Reshaping a nanobody against a Providencia KTSC domain

The starting design is a nanobody whose CDR3 runs alongside a strand near the start of its target, a KTSC domain-containing protein from Providencia, while CDR1 and CDR2 rest against a helix.

Target sequence: MYRINIDSKSGYLIDYNHEKKILEISHHKEGAYRYKNVPYIEYQRLVVAKDKKQHIDRYIIGKYVLIKDV

Starting nanobody: QVQLQESGGGLVQAGGSLRVSCAASGRDLRNLIYAWFRQAPGKEREFLAAMFIEGDTEYGDSVRGRFTISRDYAKNSVDLQLDGLRPEDTAVYYCAAIRLAPPSSSSNNIAYWGQGTQVTVSS

Backbone model:
């Protein structure tokens, strides 16, 4: 049996507020983006995705509304 | 902690079927993402199927329509039914379980892996 941190290799930090349905995606070079009304299943799919950037580009961007930073 | 044990692998002729099982034991087994992967010699590990928290499923493109993931609550197992097997499906089949970190924690998501079960498909 084997425990592996599955988020650290991608350069992305992915956080999710289940109650508010807010997905937060952070990258050290590009800052943080928050998307509203993201279903829990979509967060889980992103967590398990091999290529985080490709997954975000294909399935998150343009499908969920960004919450504007102030 | 979570322990995973795969079983049900073996030798089967092309066109045949097998059912592989991933028995889980440990704590908090209901709030895990379960997934099946395979790895053939000299190849990268390939995603086959997932059962997400709350029950949704997803399949890899190479196996969609042939493989079916299901949960057996009596056995505490997540099973993968392998139908229409081909020689290129020959691989070690691995089960994984992923625990999601709490929101805004400095903890990371954690994967637990089984030891694998060999599936061999003869022509």
């Amino acid at each position: 049996m084997y425990r592996i941190n599955i988020d650290s290799k991608s350069g992305y930090l992915i956080d999710y507020n289940h109650e508010k349905k807010i997905l937060e995606i952070s990258h050290h070079k590009e800052g943080a983006y928050r998307y509203k009304n993201v279903p829990y299943i979509e967060y889980q799919r992103l967590v398990v995705a091999k290529d985080k950037k490709q997954h975000i580009d294909r399935y998150i961007i343009g499908k969920y509304v960004l919450i504007k930073d102030v | 902690q979570v322990q995973l044990q795969e079983s049900g692998g073996g030798l089967v002729q092309a066109g045949g079927s097998l059912r592989v099982s991933c028995a889980a034991s440990g704590r908090d087994l209901r709030n895990l993402i379960y997934a099946w992967f395979r790895q053939a010699p000299g190849k990268e590990r390939e995603f086959l199927a997932a059962m997400f928290i709350e029950g949704d499923t997803e399949y890899g493109d190479s196996v969609r329509g042939r493989f079916t993931i299901s949960r057996d609550y009596a056995k505490n197992s997540v099973d993968l039914q392998l139908d229409g097997l081909r020689p290129e499906d020959t691989a070690v089949y691995y089960c994984a379980a992923i625990r999601l970190a709490p929101p805004s924690s400095s903890s990371n998501n954690i994967a637990y892996w089984g030891q694998g079960t060999q599936v061999t498909v003869s022509s």

Residues are numbered sequentially along each chain, without an antibody numbering scheme. Every structure and outcome here is a computed prediction, and no binding was measured.

The binder's N109, A111 and W113 pair backbone to backbone with the target's I6, I4 and Y2. The binder's I33, F52, I53 and L100 cover the target helix from Y40 to V48, and its E58 and framework E44 form salt bridges with the target's R45 and K50.

Introduced into this binder, I33T is a large predicted setback for binding. The CDR1 isoleucine lies against the target's Q44 and V48, and with threonine the complex can no longer be modelled reliably. Threonine keeps the branched shape but is smaller and polar, so it probably makes a poor cover for the greasy V48. The starting design stays in place.

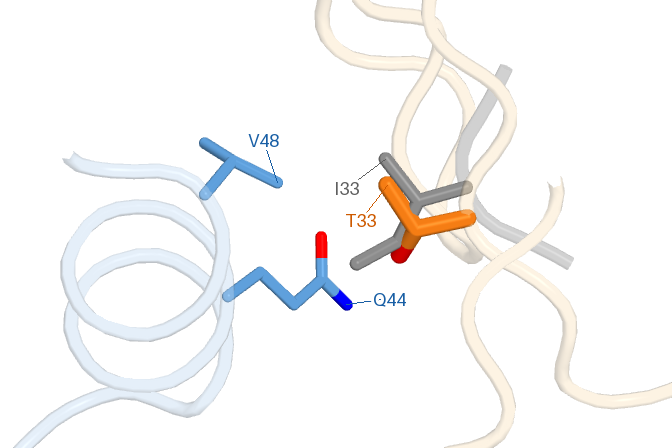
I33T beside the target's Q44 and V48, with the old side chain in gray, the new one in orange and target residues in blue. The close-ups each come from a single predicted structure, whose polar contacts are dashed; some don't hold up in repeat predictions, and the text doesn't count them.

Where N108G/I110F is made in CDR3, predicted affinity climbs. The binder's N108 rested on the target's N5, whereas glycine only grazes N5 and D7. At binder position 110, isoleucine reached just the target's R3, but phenylalanine spreads across R3, I4 and N5. The binder's N109 also gains hydrogen bonds to the target's D7 and the backbone of I14, and its A111 now meets the target's I6. A more pliable loop and a flat ring may both help CDR3 settle along the strand, though this design cannot divide the credit. Both mutations are carried forward.

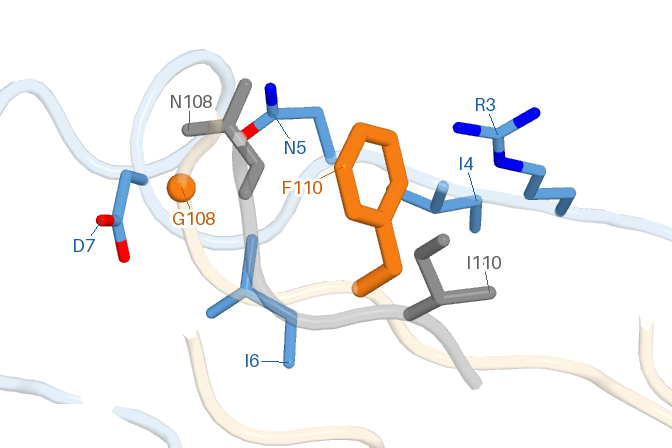
N108G/I110F along the target's R3 through D7.

As for L100W/P102G, the binder is predicted to end up binding much worse than the best design so far. Its L100 sits among the target's Y40, Y43 and V47, while its P102 only brushes the target's D15. The mutant has no trustworthy placement to inspect. Tryptophan may crowd the helix, or trading a rigid proline for glycine may loosen the loop too much.

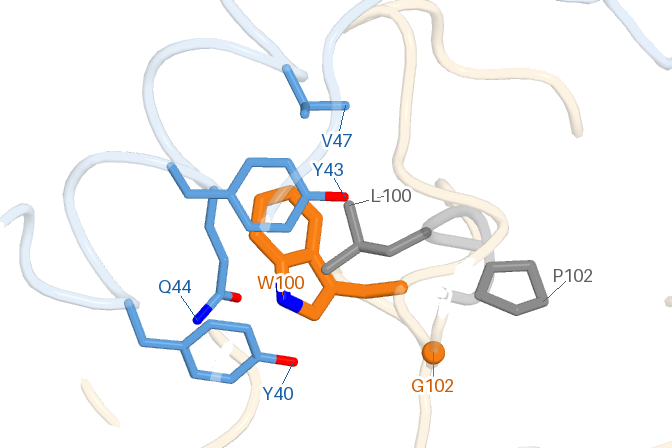
L100W/P102G laid onto the earlier design's pose, with the target's Y40, Y43, Q44 and V47.

For I33F/G108H, the prediction is a decline from the best design so far. The binder's F33 adds the target's V47 to the existing Q44 and V48 contacts, and its H108 leans on the target's N5 and L13. Some further contacts form on the helix, but the binder's I98 leaves the target's V48, F110 leaves the target's I4, and S104 loses its backbone hydrogen bond to the target's D15. The larger side chains seem to gain local contact at their neighbors' expense, and neither is kept.

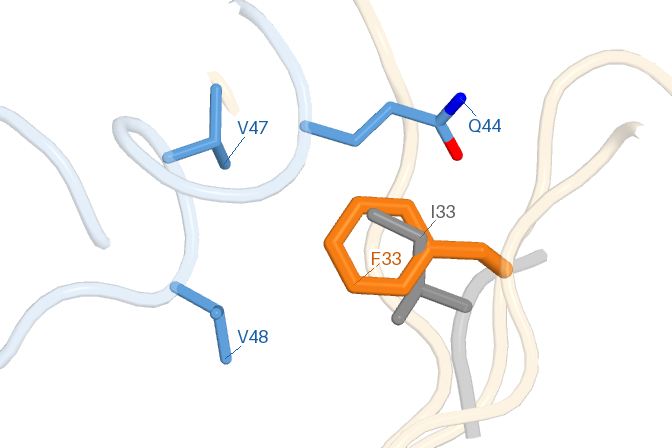
I33F against the target's Q44, V47 and V48.

Bringing in F52M/P102Y is a setback for modelled binding. In CDR2, methionine touches the same target residues as phenylalanine did: I41, Q44, R45 and V48. The binder's Y102 reaches the target's M1 and Y2, where proline had skimmed D15. The whole binder moves somewhat, taking its I98 off the target's I6 and V48 and its L100 off the target's Y40. Losing that hydrophobic contact plausibly outweighs the gains, but either mutation could be responsible.

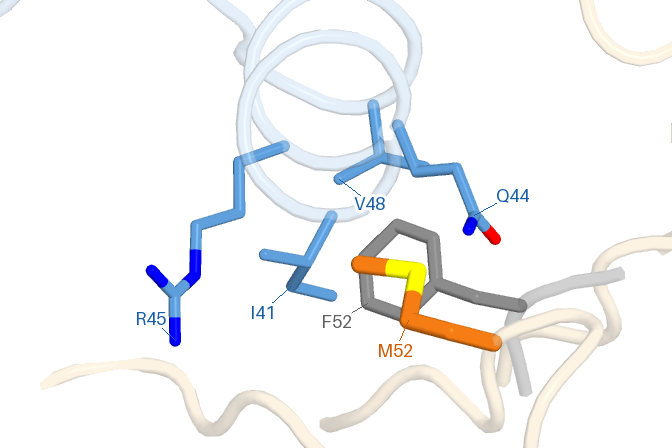
F52M beside the target's I41, Q44, R45 and V48.

With F52Y alone, the binder's computed affinity rises. Tyrosine stays against the target's I41, Q44 and R45 but gives up V48, and the binder's S104 loses its backbone hydrogen bond to the target's D15. These contacts do not explain the gain. A ring with a polar tip may simply suit a patch that mixes isoleucine with glutamine and arginine, although no new hydrogen bond appears. Y52 joins G108 and F110 in the best design so far.

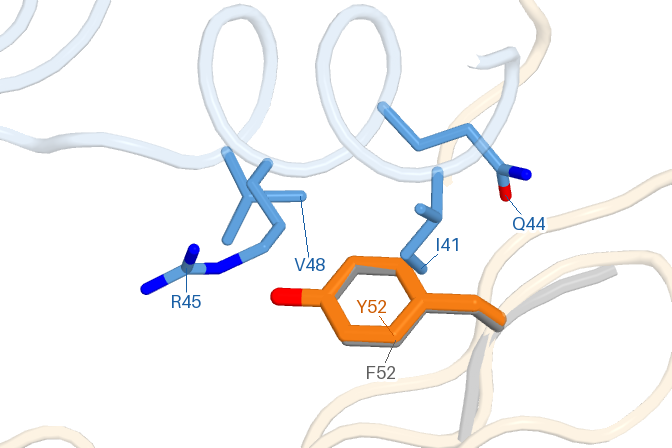
F52Y beside the target's I41, Q44, R45 and V48.

As for G108N, which restores the original residue, the binder is expected to bind far more weakly. Asparagine regains its contact with the target's N5, but the binder's S107 loses a backbone hydrogen bond to that same residue. The binder's N109 also loses its bonds to the target's Y43 and I14 backbone. This isolates the glycine as valuable in the present design, probably because it lets the loop bend in a way that positions the residues on either side.

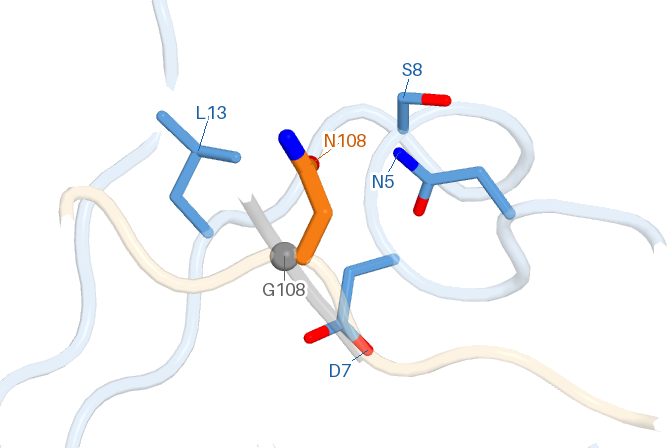
G108N near the target's N5, D7, S8 and L13.

The forecast for G108F is a steep fall from the best design so far. Phenylalanine lies against the target's N5 and L13, offering much more surface than glycine. Yet the binder's S107 again loses its bond to the target's N5, and the binder's N109 loses both its contact with the target's I6 and its bond to the I14 backbone. A hydrophobic side chain appears to disturb this stretch much as a polar one does.

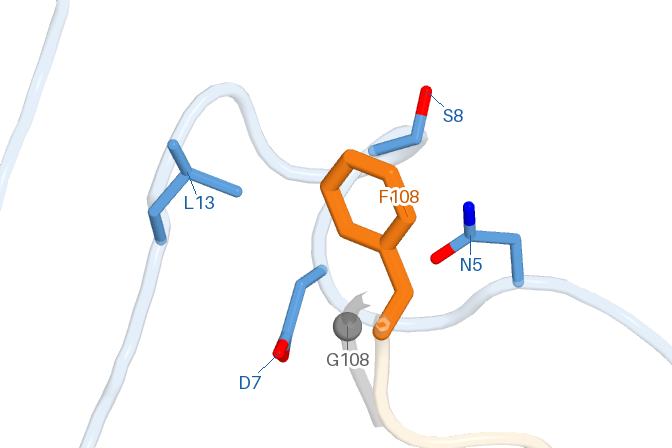
G108F near the target's N5, D7, S8 and L13.

Introduced by itself, L100F is a major blow to predicted binding. Phenylalanine touches the target's Y40, Y43 and V47, as leucine did, and adds Q44, but the binder now sits in a different orientation. The likely reading is that the ring cannot be accommodated in leucine's place, so touching more of the helix does not mean fitting it better.

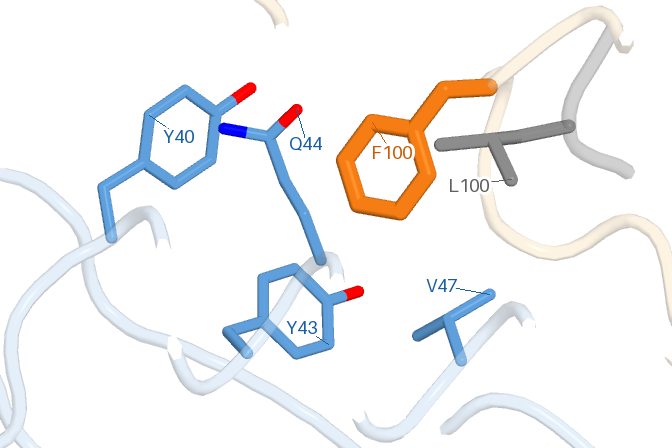
L100F with the old binder laid onto the new pose, showing the target's Y40, Y43, Q44 and V47.

Where S104D/S107H is made, modelled affinity slips. Neither serine nor aspartate at binder position 104 holds a lasting contact with the target, and the binder's H107 keeps the backbone hydrogen bond that serine made to the target's N5. The contacts leave the decline unexplained. Repulsion between the new aspartate and the target's D15 is one untested possibility.

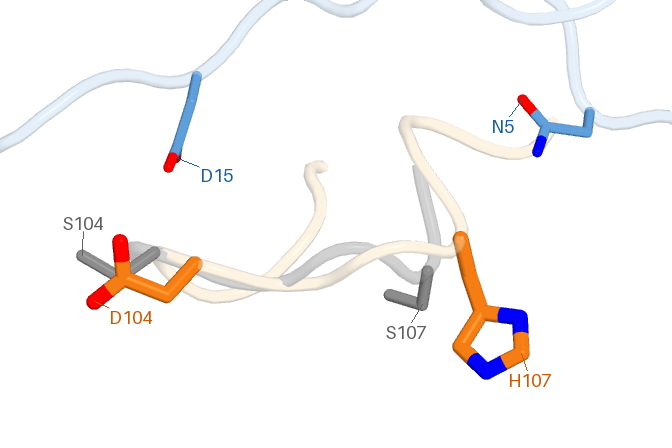
S104D/S107H with the target's N5 and D15.

With Y52R, the binder ends up binding much worse in the prediction. Tyrosine lay against the target's I41, Q44 and R45, while the arginine version yields no dependable complex. Arginine removes the aromatic face and would bring a positive charge close to the target's R45, either of which could account for the loss.

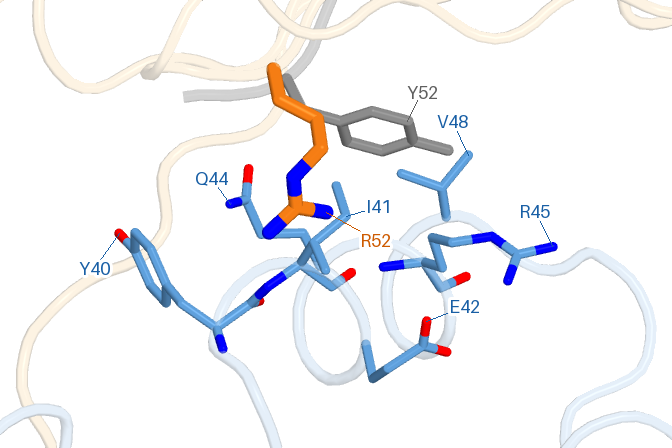
Y52R laid onto the earlier design's pose, with the target's Y40, I41, E42, Q44, R45 and V48.

Y52F/I98L brings a sharp predicted decline from the best design so far. The binder's F52 keeps the target's I41 and Q44, drops R45 and picks up I4 and V48. In CDR3, I98 bridged the target's I6 and V48, but leucine reaches only I6. The binder slides, and its I33 contact with V48, E44 salt bridge to K50 and S107 bond to N5 all go. Phenylalanine was already the less favored ring at position 52, and leucine's different branching may add to the cost.

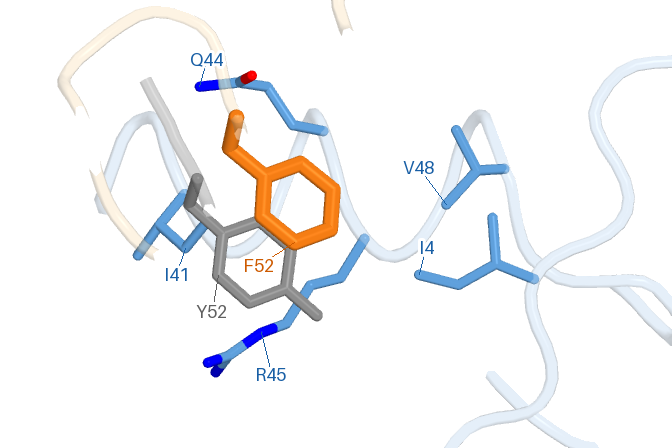
Y52F among the target's I4, I41, Q44, R45 and V48.

Added to this binder, S106Y/Y112F is a large setback for computed binding. Binder position 106 stays marginal, with serine just reaching the target's L13 and tyrosine just reaching N5. The binder's Y112 lay against the target's R3, but phenylalanine finds no consistent partner, and neighboring A111 comes off the target's I6. The strand-facing end of CDR3 seems to loosen, though the blame cannot be assigned to one mutation.

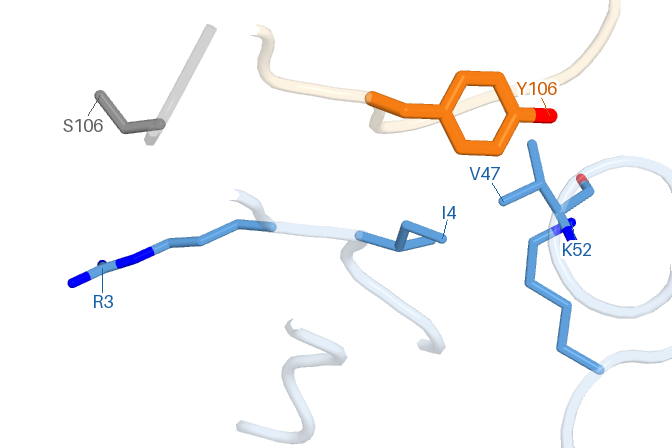
S106Y with the old binder laid onto the new pose, showing the target's R3, I4, V47 and K52.

Where L100Y/F110Q is made, predicted affinity plunges. The binder's L100 held the target's Y40, Y43 and V47, and its F110 covered the target's R3, I4 and N5. With both replaced, no convincing arrangement emerges. Tyrosine probably shares the difficulty of the other rings at position 100, while glutamine removes a broad, flat surface from the strand.

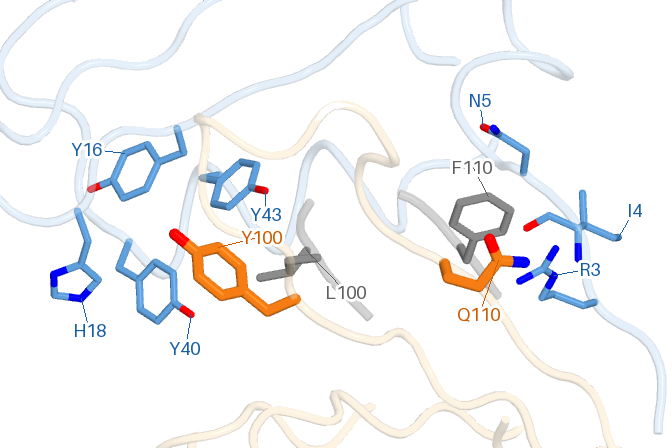
L100Y/F110Q laid onto the earlier design's pose, with the target's R3, I4, N5, Y16, H18, Y40 and Y43.

As for L100P, the binder is expected to bind worse. Proline keeps the target's V47 and makes a backbone hydrogen bond to Y43, but it loses leucine's nonpolar contact with Y40 and Y43, and the binder docks another way. Proline is short and constrains the backbone. Taken with the aromatic substitutions, this suggests that the site calls for leucine's particular size and shape.

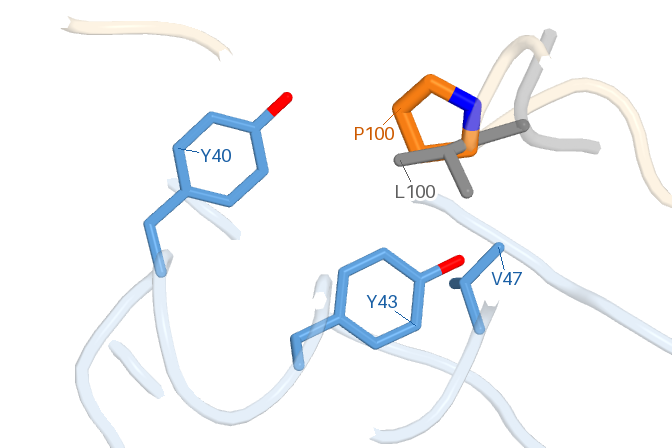
L100P with the old binder laid onto the new pose, showing the target's Y40, Y43 and V47.

For F110Y, the computed result is a decline from the best design so far. The ring leaves the target's R3, I4 and N5 for V48 as the binder moves. The binder's E54 gains a hydrogen bond to the target's H18, but its E44 salt bridge to K50, I98 contact with I6 and S107 bond to N5 are lost. The same added hydroxyl that was favored at position 52 may have no room here.

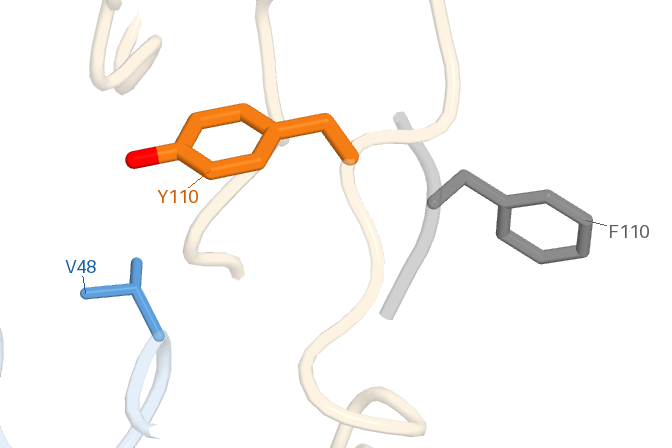
F110Y with the old binder laid onto the new pose, showing the target's V48.

Introduced into the binder, G108W is a severe setback for predicted binding. For all its size, tryptophan makes only glancing contact with the target's N5, and the binder's S107 loses its backbone hydrogen bond there. As with asparagine and phenylalanine, the side chain seems to cost the loop its preferred shape while offering little in return.

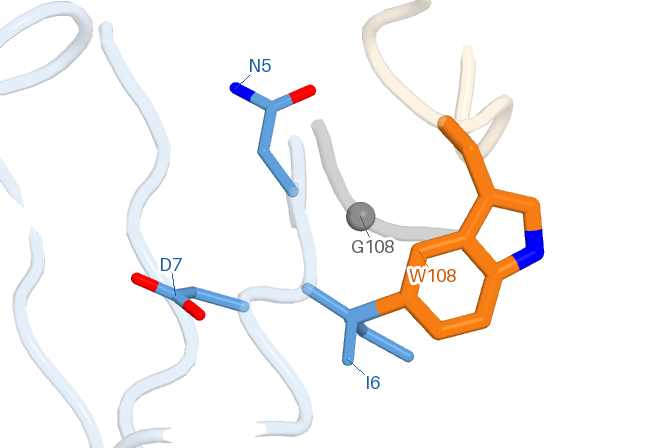
G108W near the target's N5, I6 and D7.

Where F110W is made, modelled affinity drops steeply. Like tyrosine, tryptophan abandons the target's R3, I4 and N5 for V48, and the binder is displaced. Its E44, I98 and S107 again lose their respective holds on the target's K50, I6 and N5. That repeated pattern suggests that phenylalanine is about as large a ring as this position accepts.

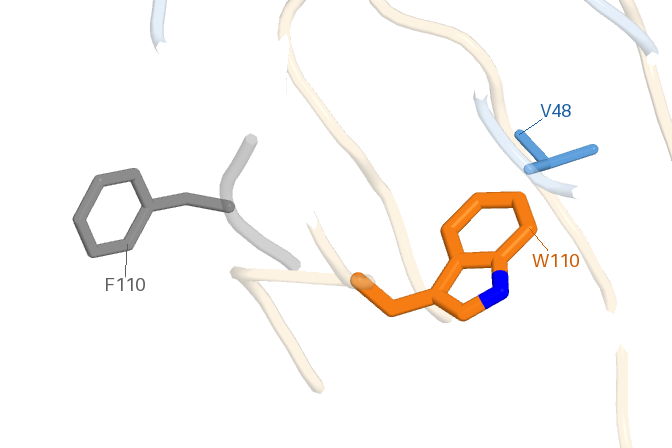
F110W with the old binder laid onto the new pose, showing the target's V48.

The best design overall carries F52Y/N108G/I110F. It is predicted to bind far better than the starting nanobody, with moderate confidence in the modelled interface.

Final sequence: QVQLQESGGGLVQAGGSLRVSCAASGRDLRNLIYAWFRQAPGKEREFLAAMYIEGDTEYGDSVRGRFTISRDYAKNSVDLQLDGLRPEDTAVYYCAAIRLAPPSSSSGNFAYWGQGTQVTVSS

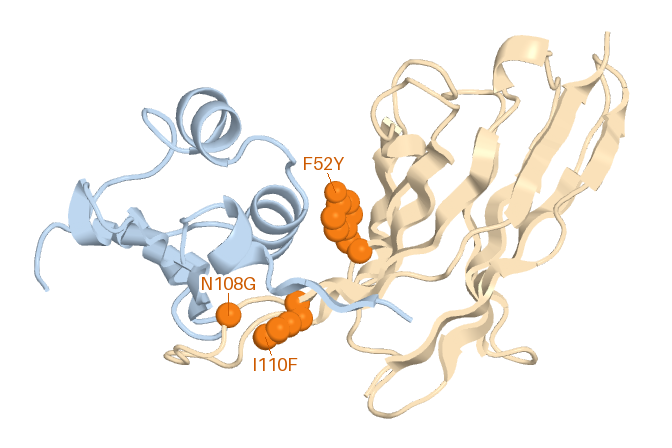
The final complex, with the target in pale blue, the binder in pale orange and the side chains that differ from the start as orange spheres.

The predictions favor a binder that holds the target's strand and helix together. Along the target's Y2 to D7, that means backbone pairing through the binder's N109, A111 and W113, with phenylalanine at 110 lying across the strand. Glycine is preferred at binder position 108, apparently so that S107 and N109 can keep their hydrogen bonds. On the target's Y40 to V48 helix, the favored binder residues are isoleucine at 33, tyrosine at 52 and leucine at 100. The best design also retains I98 between the target's I6 and V48, Y112 against the target's R3, and acidic partners for the target's R45 and K50.

The changes that the predictions discourage in the binder are a side chain at 108, a ring larger than phenylalanine at 110, an aromatic residue or proline at 100, threonine at 33 and arginine at 52. Extra bulk that adds a local contact tends to fare poorly when it unseats the rest of CDR3.